User: An arginine on a loop of the target, a DUF3168 domain-containing protein from Jiangella, meets an aspartate and tyrosines from this 71-residue minibinder. How does the rest fit together?

Target: MTSVQAAFADVIDAALDDSYVVQPYPWAPDGPETGKTYVSIYRTVVTPAPNRQGARLHDLSIAVLSSISDPARADEALSDALDDVLDVLDNDPQLRGLVWSEARRTVVANYPAYEITTQVATTNNPEGS

Starting binder: SIPVKKFILKVPAIDDDLDRYVYDFAKERGFTVDLIFYYDDKDGNFWYNLLAKDKDGKPVTVEILIVEVNQ

The two are predicted to dock like this:
């Protein structure tokens, strides 16, 4: 079975152009390629959904990392990349219900980054009991 | 881009059987469901989104508006 974060990573990857590398786990490239933006999506918290047996609330983190070493150029590129990812989250019909609440500037594995906090409510697939 | 198919599903109640109704609805129409998730929209409507595949195995999104019907 595809994990929740892997299913959404596939959707996000399909919505972004070839300059994005999308992975469904916490990750930063060892040697980043020029012109690439790195996106990881991973599950951070799982809680039971209230009043819905078998339903779960998943907190997913989406980290957007710049590969550019010049700090000013990295900031510009990262701002543009954040807007691209947020536009996907806001507008892609496949992601309705994956709700973001904040994007926070941070550092991931010494790369300048944004971390986007999202949440989605899933139910069990009855076939898989 | 991945096609989106919208449906309305009328149910007698929003209860523990709703997941079964949604799954059976999709299966009857030839979809293979990979992930089921749900949300309330800004107008208070209740939706299910299904990341699915059609009968040919191609990705499809199935959006289902849940309408509770009174007696």

Reply: That is target Arg52, which touches binder Asp19, Tyr38 and Tyr48. Nearby, the binder's second strand pairs with the target's backbone at Ala121 and Thr123. Other binder strands cover the target loop from Pro93 to Gly97, while the binder's helix lies against target Asn125 to Glu127. All structures and binding effects here are computed predictions, not laboratory measurements.

User: The first trial gives the binder histidine in place of Asp16 and valine in place of Tyr38. How does it fare?

Reply: It scores about level with the parent, meaning the best design so far, so neither edit is kept. Binder Asp16, in a loop, only grazes target Gln53, and histidine finds no lasting partner. Val38 gives up the ring's contacts with target Arg52 and Ala55 but preserves the backbone hydrogen bond to Ala121, perhaps because valine suits a strand.

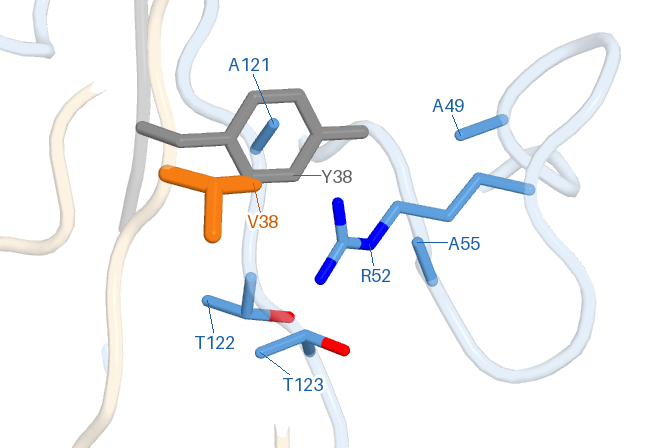
Valine (orange) in place of binder Tyr38 (gray), with target residues including Arg52, Ala55 and Ala121 in blue. Dashes in these pictures mark polar contacts in a single prediction; only those that persist from model to model count as bonds in the text.

User: What about valine in place of Leu35 and lysine in place of Tyr38?

Reply: That scores below the parent. These second-strand positions normally touch target Phe8 and Arg52, respectively, but the variant has no reliably predicted placement. Lysine might be repelled by the arginine, though neither edit can be blamed separately.

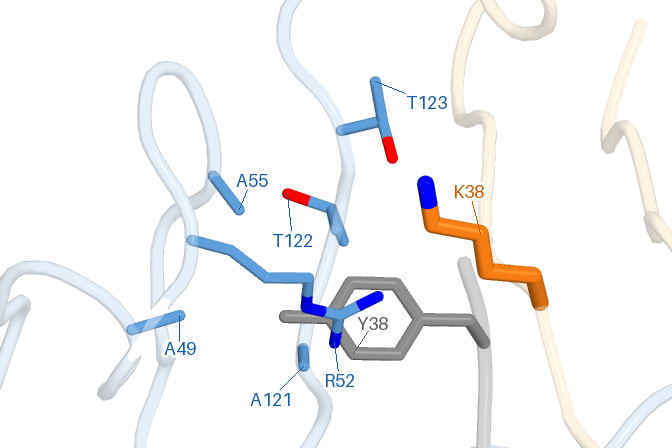
Lysine in place of binder Tyr38, shown with target Arg52, Ala55 and Ala121.

User: And phenylalanine in place of Tyr23?

Reply: The result is about even, and the parent stays. On the binder's helix, the ring still rests against target Asn125, Pro126 and Glu127. Removing the hydroxyl loses a hydrogen bond to that glutamate, possibly offset by a new salt bridge from binder Arg20.

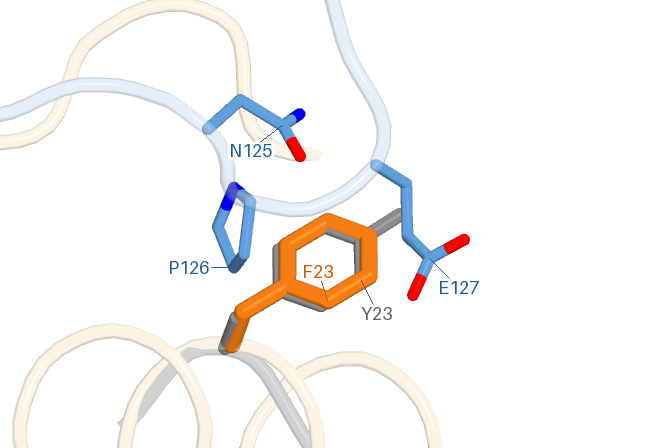
Phenylalanine in place of binder Tyr23, with target Asn125, Pro126 and Glu127.

User: How do glycine in place of Asp16 and arginine in place of Asp24 compare?

Reply: They score much like the parent and are not kept. Glycine loses the faint touch on target Gln53, and helix position 24 has no persistent target contact with either charge. Both seem peripheral to the interface.

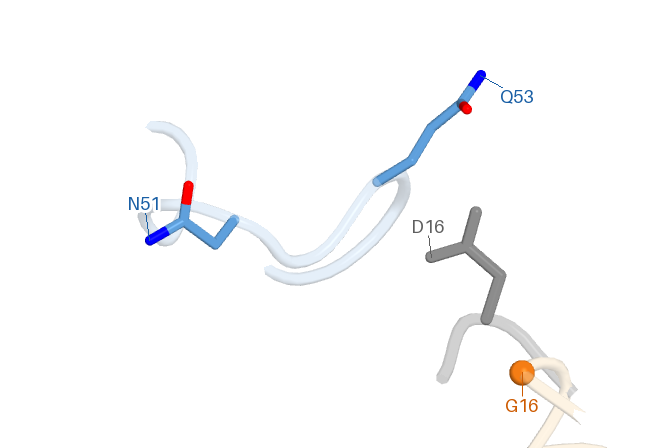
Glycine in place of binder Asp16, with target Asn51 and Gln53.

User: What happens with phenylalanine in place of both Leu35 and Ile36?

Reply: This trial scores below the parent. There, binder Leu35 touches target Phe8, and binder Ile36 shares a backbone hydrogen bond with target Thr123. Adjacent rings may crowd this strand pairing, but the variant's position is too uncertain to tell.

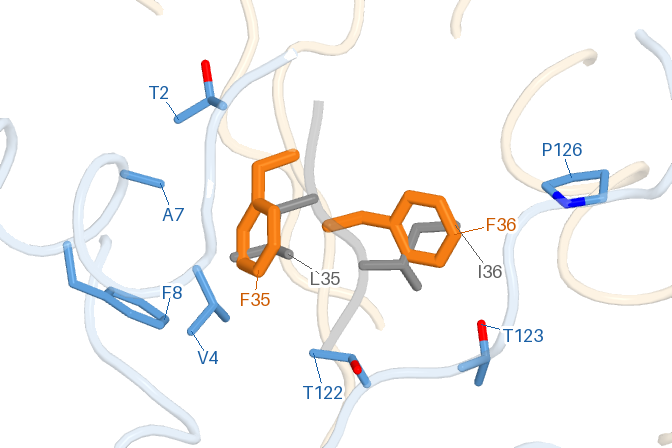
Phenylalanines in place of binder Leu35 and Ile36, with target Phe8, Thr122 and Thr123.

User: And leucine in place of Arg20, with methionine in place of Phe37?

Reply: It is roughly a tie, so the parent stands. Leucine on the helix touches target Pro126, as arginine does. Methionine on the second strand keeps target Phe8 and Val120 but loses Arg96, Gly97 and Thr122. The remaining hydrophobic contact may suffice, or gains elsewhere may compensate.

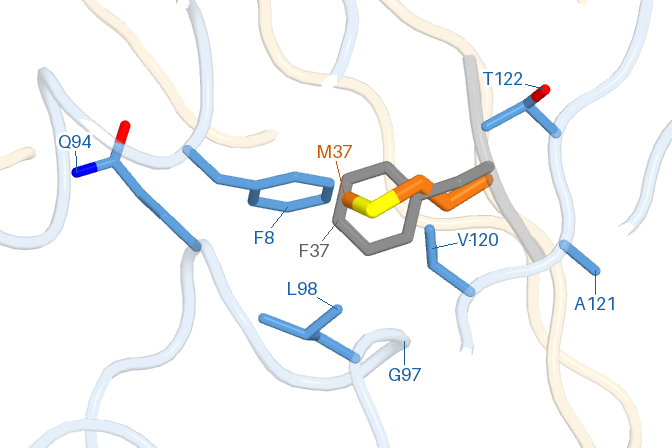
Methionine in place of binder Phe37, with target Phe8, Gly97, Val120 and Thr122.

User: What does alanine in place of Ile36 do?

Reply: It scores above the parent and is carried forward. The backbone bond to target Thr123 persists. Meanwhile, binder Asp19 gains a hydrogen bond to that threonine and contact with target Pro126, and binder Tyr23 trades packing against target Glu127 for Asn124. A smaller side chain plausibly lets the helix settle better against this loop.

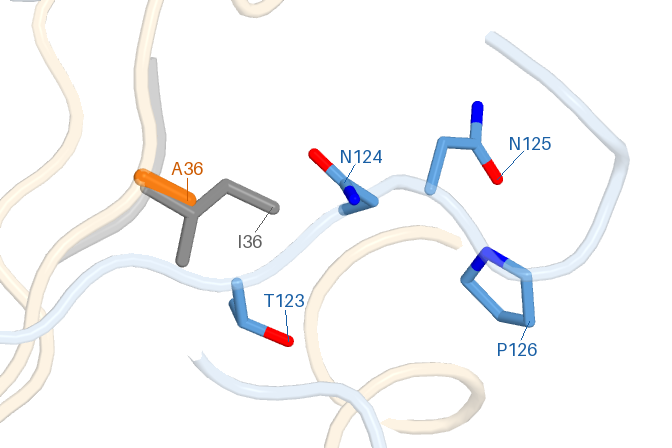
Alanine in place of binder Ile36, with target Thr123 through Pro126.

User: On that parent, what about valine in place of Ile2 and phenylalanine in place of Tyr23?

Reply: Together they score above it, and both are kept. Binder Val2, in a loop, still touches target Gln94. Phe23 keeps target Asn124 and Asn125 but lets go of Pro126. These contacts do not explain the gain. The phenylalanine alone is neutral on the earlier parent, which hints at valine without isolating it.

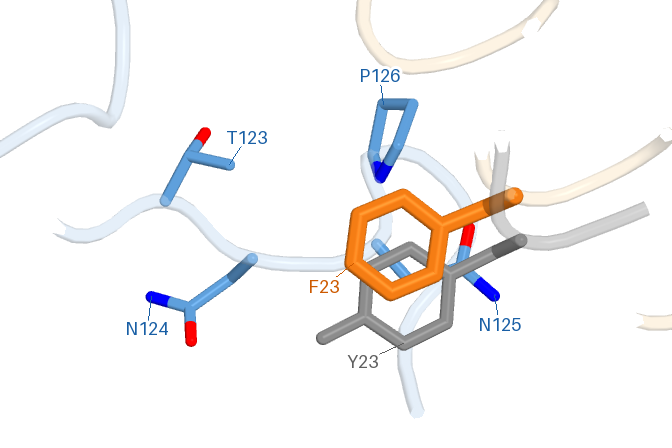
Phenylalanine in place of binder Tyr23, with target Thr123 through Pro126.

User: How does threonine in place of Leu51 fare?

Reply: It scores far below the parent. Leucine, on the third strand, lies against target Gln94, whereas threonine makes no lasting contact. Hydrogen bonds also vanish from binder Thr61 to target Gln94 and from binder Asn49 to the backbone of target Arg96. The longer, nonpolar leucine appears to support this whole patch.

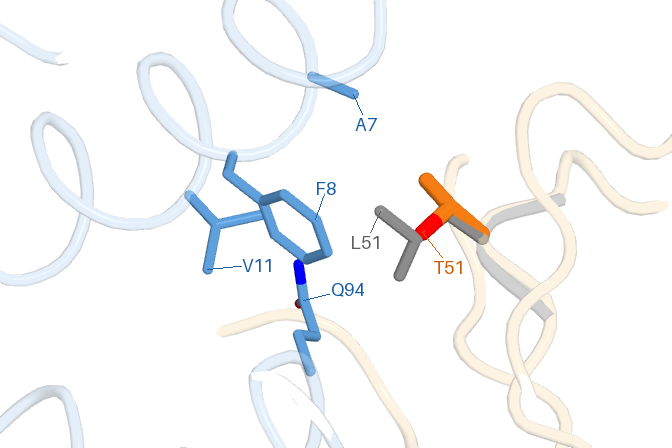
Threonine in place of binder Leu51, with target Phe8, Val11 and Gln94.

User: What about tryptophan in place of both Lys6 and Phe46?

Reply: The pair scores below the parent. Replacing the first-strand lysine removes a positive charge near target Arg96, but tryptophan finds no steady partner there. At third-strand position 46, either ring only brushes target Arg52. The contacts leave the drop unexplained, though the added bulk may fit poorly.

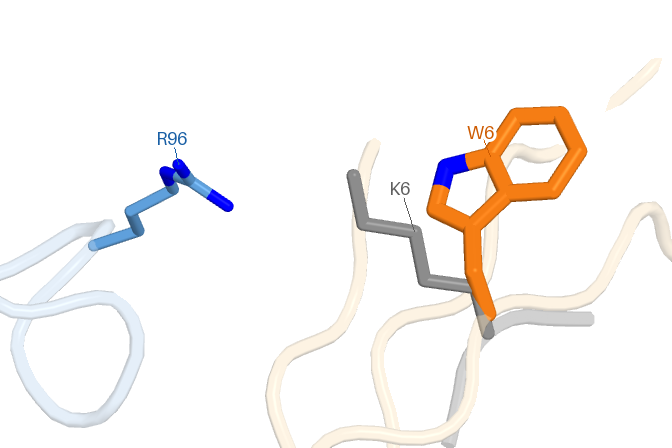
Tryptophan in place of binder Lys6, with target Arg96.

User: And threonine in place of Ala36, with glutamate in place of Asn49?

Reply: Those edits score far below the parent. Threonine keeps the backbone bond to target Thr123 and adds packing there. On the third strand, asparagine's hydrogen bonds to the backbone of target Pro93 and Arg96 give way to glutamate resting against Gln94. Charged glutamate cannot donate to backbone carbonyls, a plausible cost, although extra bulk at 36 may contribute.

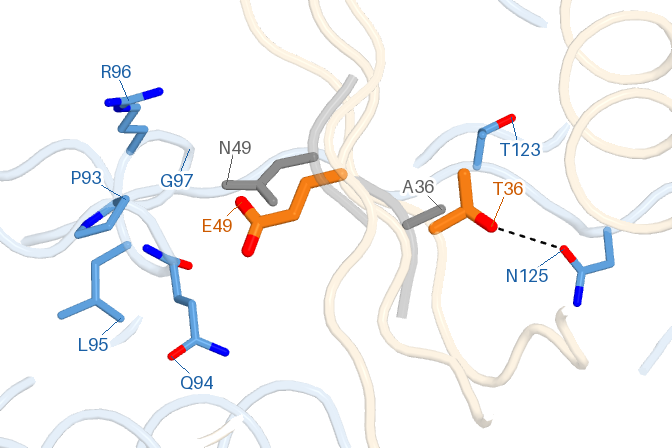
Glutamate in place of binder Asn49 and threonine in place of Ala36, with target Pro93, Gln94, Arg96 and Thr123.

User: What comes of phenylalanine in place of Leu35 and aspartate in place of Tyr38?

Reply: The variant scores far below the parent. Phenylalanine touches target Val4, Ala7, Phe8 and Thr122, just as leucine does. Aspartate forms a salt bridge with target Arg52 but loses tyrosine's packing and the backbone bond to target Ala121, and the binder shifts. Disturbed strand pairing may be responsible, through either edit or both.

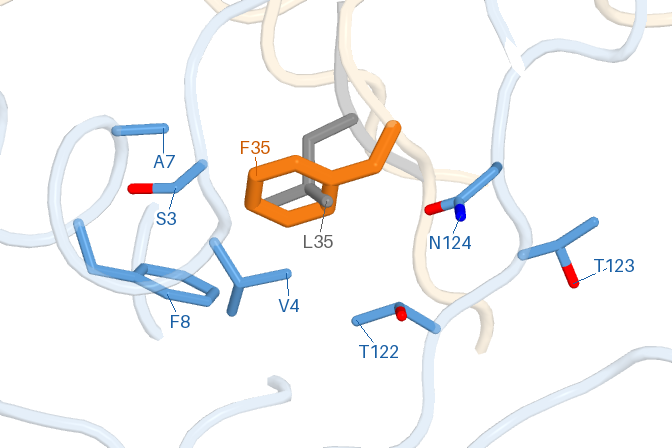
Phenylalanine in place of binder Leu35, with target Val4, Ala7, Phe8 and Thr122.

User: How about glutamate in place of Tyr38, alone?

Reply: It scores below the parent. Glutamate retains the backbone bond to target Ala121 and forms a salt bridge with Arg52, but the ring's packing disappears, and binder Asp19 and Tyr48 lose their bonds to that arginine. The new charge seems to displace existing partners.

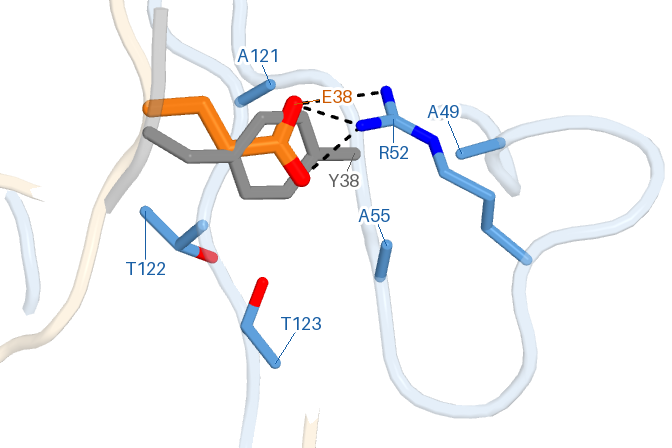
Glutamate in place of binder Tyr38, with target Arg52, Ala55 and Ala121.

User: And isoleucine in place of Ala36, with phenylalanine in place of Tyr38?

Reply: This combination scores far below the parent. Phenylalanine preserves tyrosine's contacts, and isoleucine adds packing to its backbone bond with target Thr123. However, binder Asp19 loses target Pro126, and binder Leu35 loses target Thr122. Undoing the favorable alanine edit probably contributes, but a cost from the missing hydroxyl cannot be excluded.

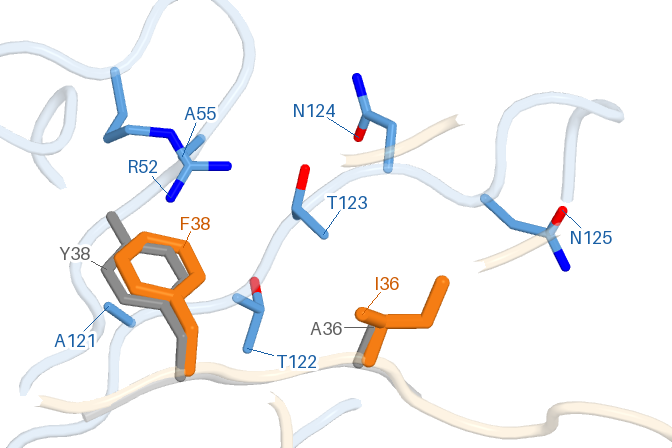
Phenylalanine in place of binder Tyr38 and isoleucine in place of Ala36, with target Arg52, Ala121 and Thr123.

User: What about valine in place of Asp34 and glutamine in place of Glu63?

Reply: They score above the parent, and both carry forward. On the second strand, valine reaches target Thr2, where aspartate has no stable contact. On the fourth, glutamine exchanges a salt bridge with target Arg96 for a hydrogen bond to the backbone of target Pro93. Either the nonpolar contact or the amide's ability to donate could account for the gain.

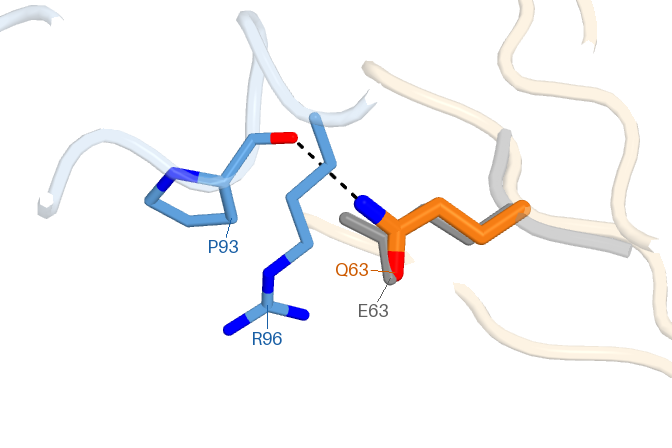
Glutamine in place of binder Glu63, with target Pro93 and Arg96.

User: How does tyrosine in place of Ala36 compare?

Reply: It scores far below the parent. The backbone bond moves from target Thr123 to Ala121, and tyrosine hydrogen-bonds to target Arg52 while lying against Ala121 and Thr122. The binder shifts, and its Asp19 loses target Thr123. The ring seems too large for the original strand alignment.

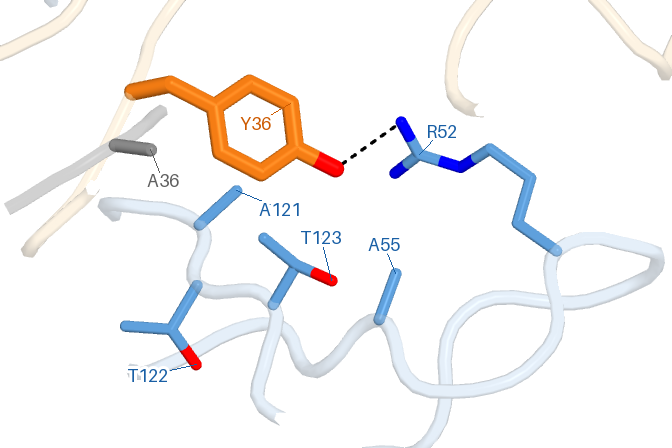
Tyrosine in place of binder Ala36, with target Arg52, Ala121, Thr122 and Thr123.

User: Which design is best overall?

Reply: The one carrying Val2, Phe23, Val34, Ala36 and Gln63. It scores far above the start, and its interface is predicted with confidence.

Final binder: SVPVKKFILKVPAIDDDLDRYVFDFAKERGFTVVLAFYYDDKDGNFWYNLLAKDKDGKPVTVQILIVEVNQ

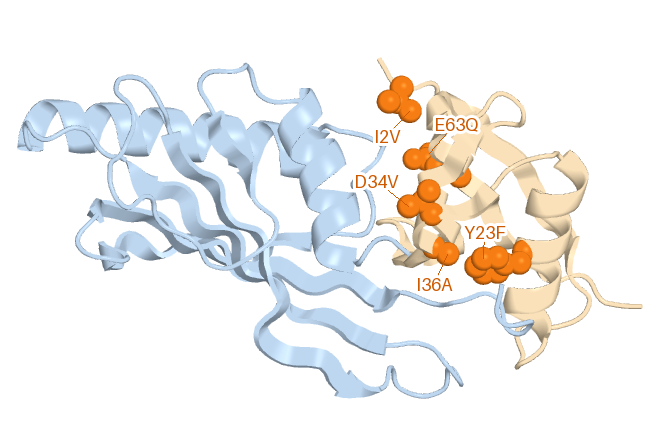
The whole final complex, with the target pale blue, the binder pale orange and side chains that differ from the start as orange spheres.

User: So what does this target want from a binder?

Reply: The predictions favor a strand that pairs through binder positions 36 and 38 with target Thr123 and Ala121. Position 36 does best with a small side chain, alanine. At 38, tyrosine covers target Arg52 while leaving it available to binder Asp19 and Tyr48. Valine appears tolerated there, but every variant with a charge at 38 scores lower.

Around that pairing, the favored binder side chains are nonpolar: Val34, Leu35, Phe37 or perhaps methionine, and a ring at helix position 23. Against the target's Pro93 to Gly97 loop, the predictions favor binder Leu51 for packing and the neutral amides Asn49 and Gln63 for backbone hydrogen bonds.

The clearest things to avoid are bulk at 36, glutamate at 38 and a short polar residue at 51. Glutamate at 49 and replacements for Leu35 also look unfavorable, though that evidence comes only from paired edits.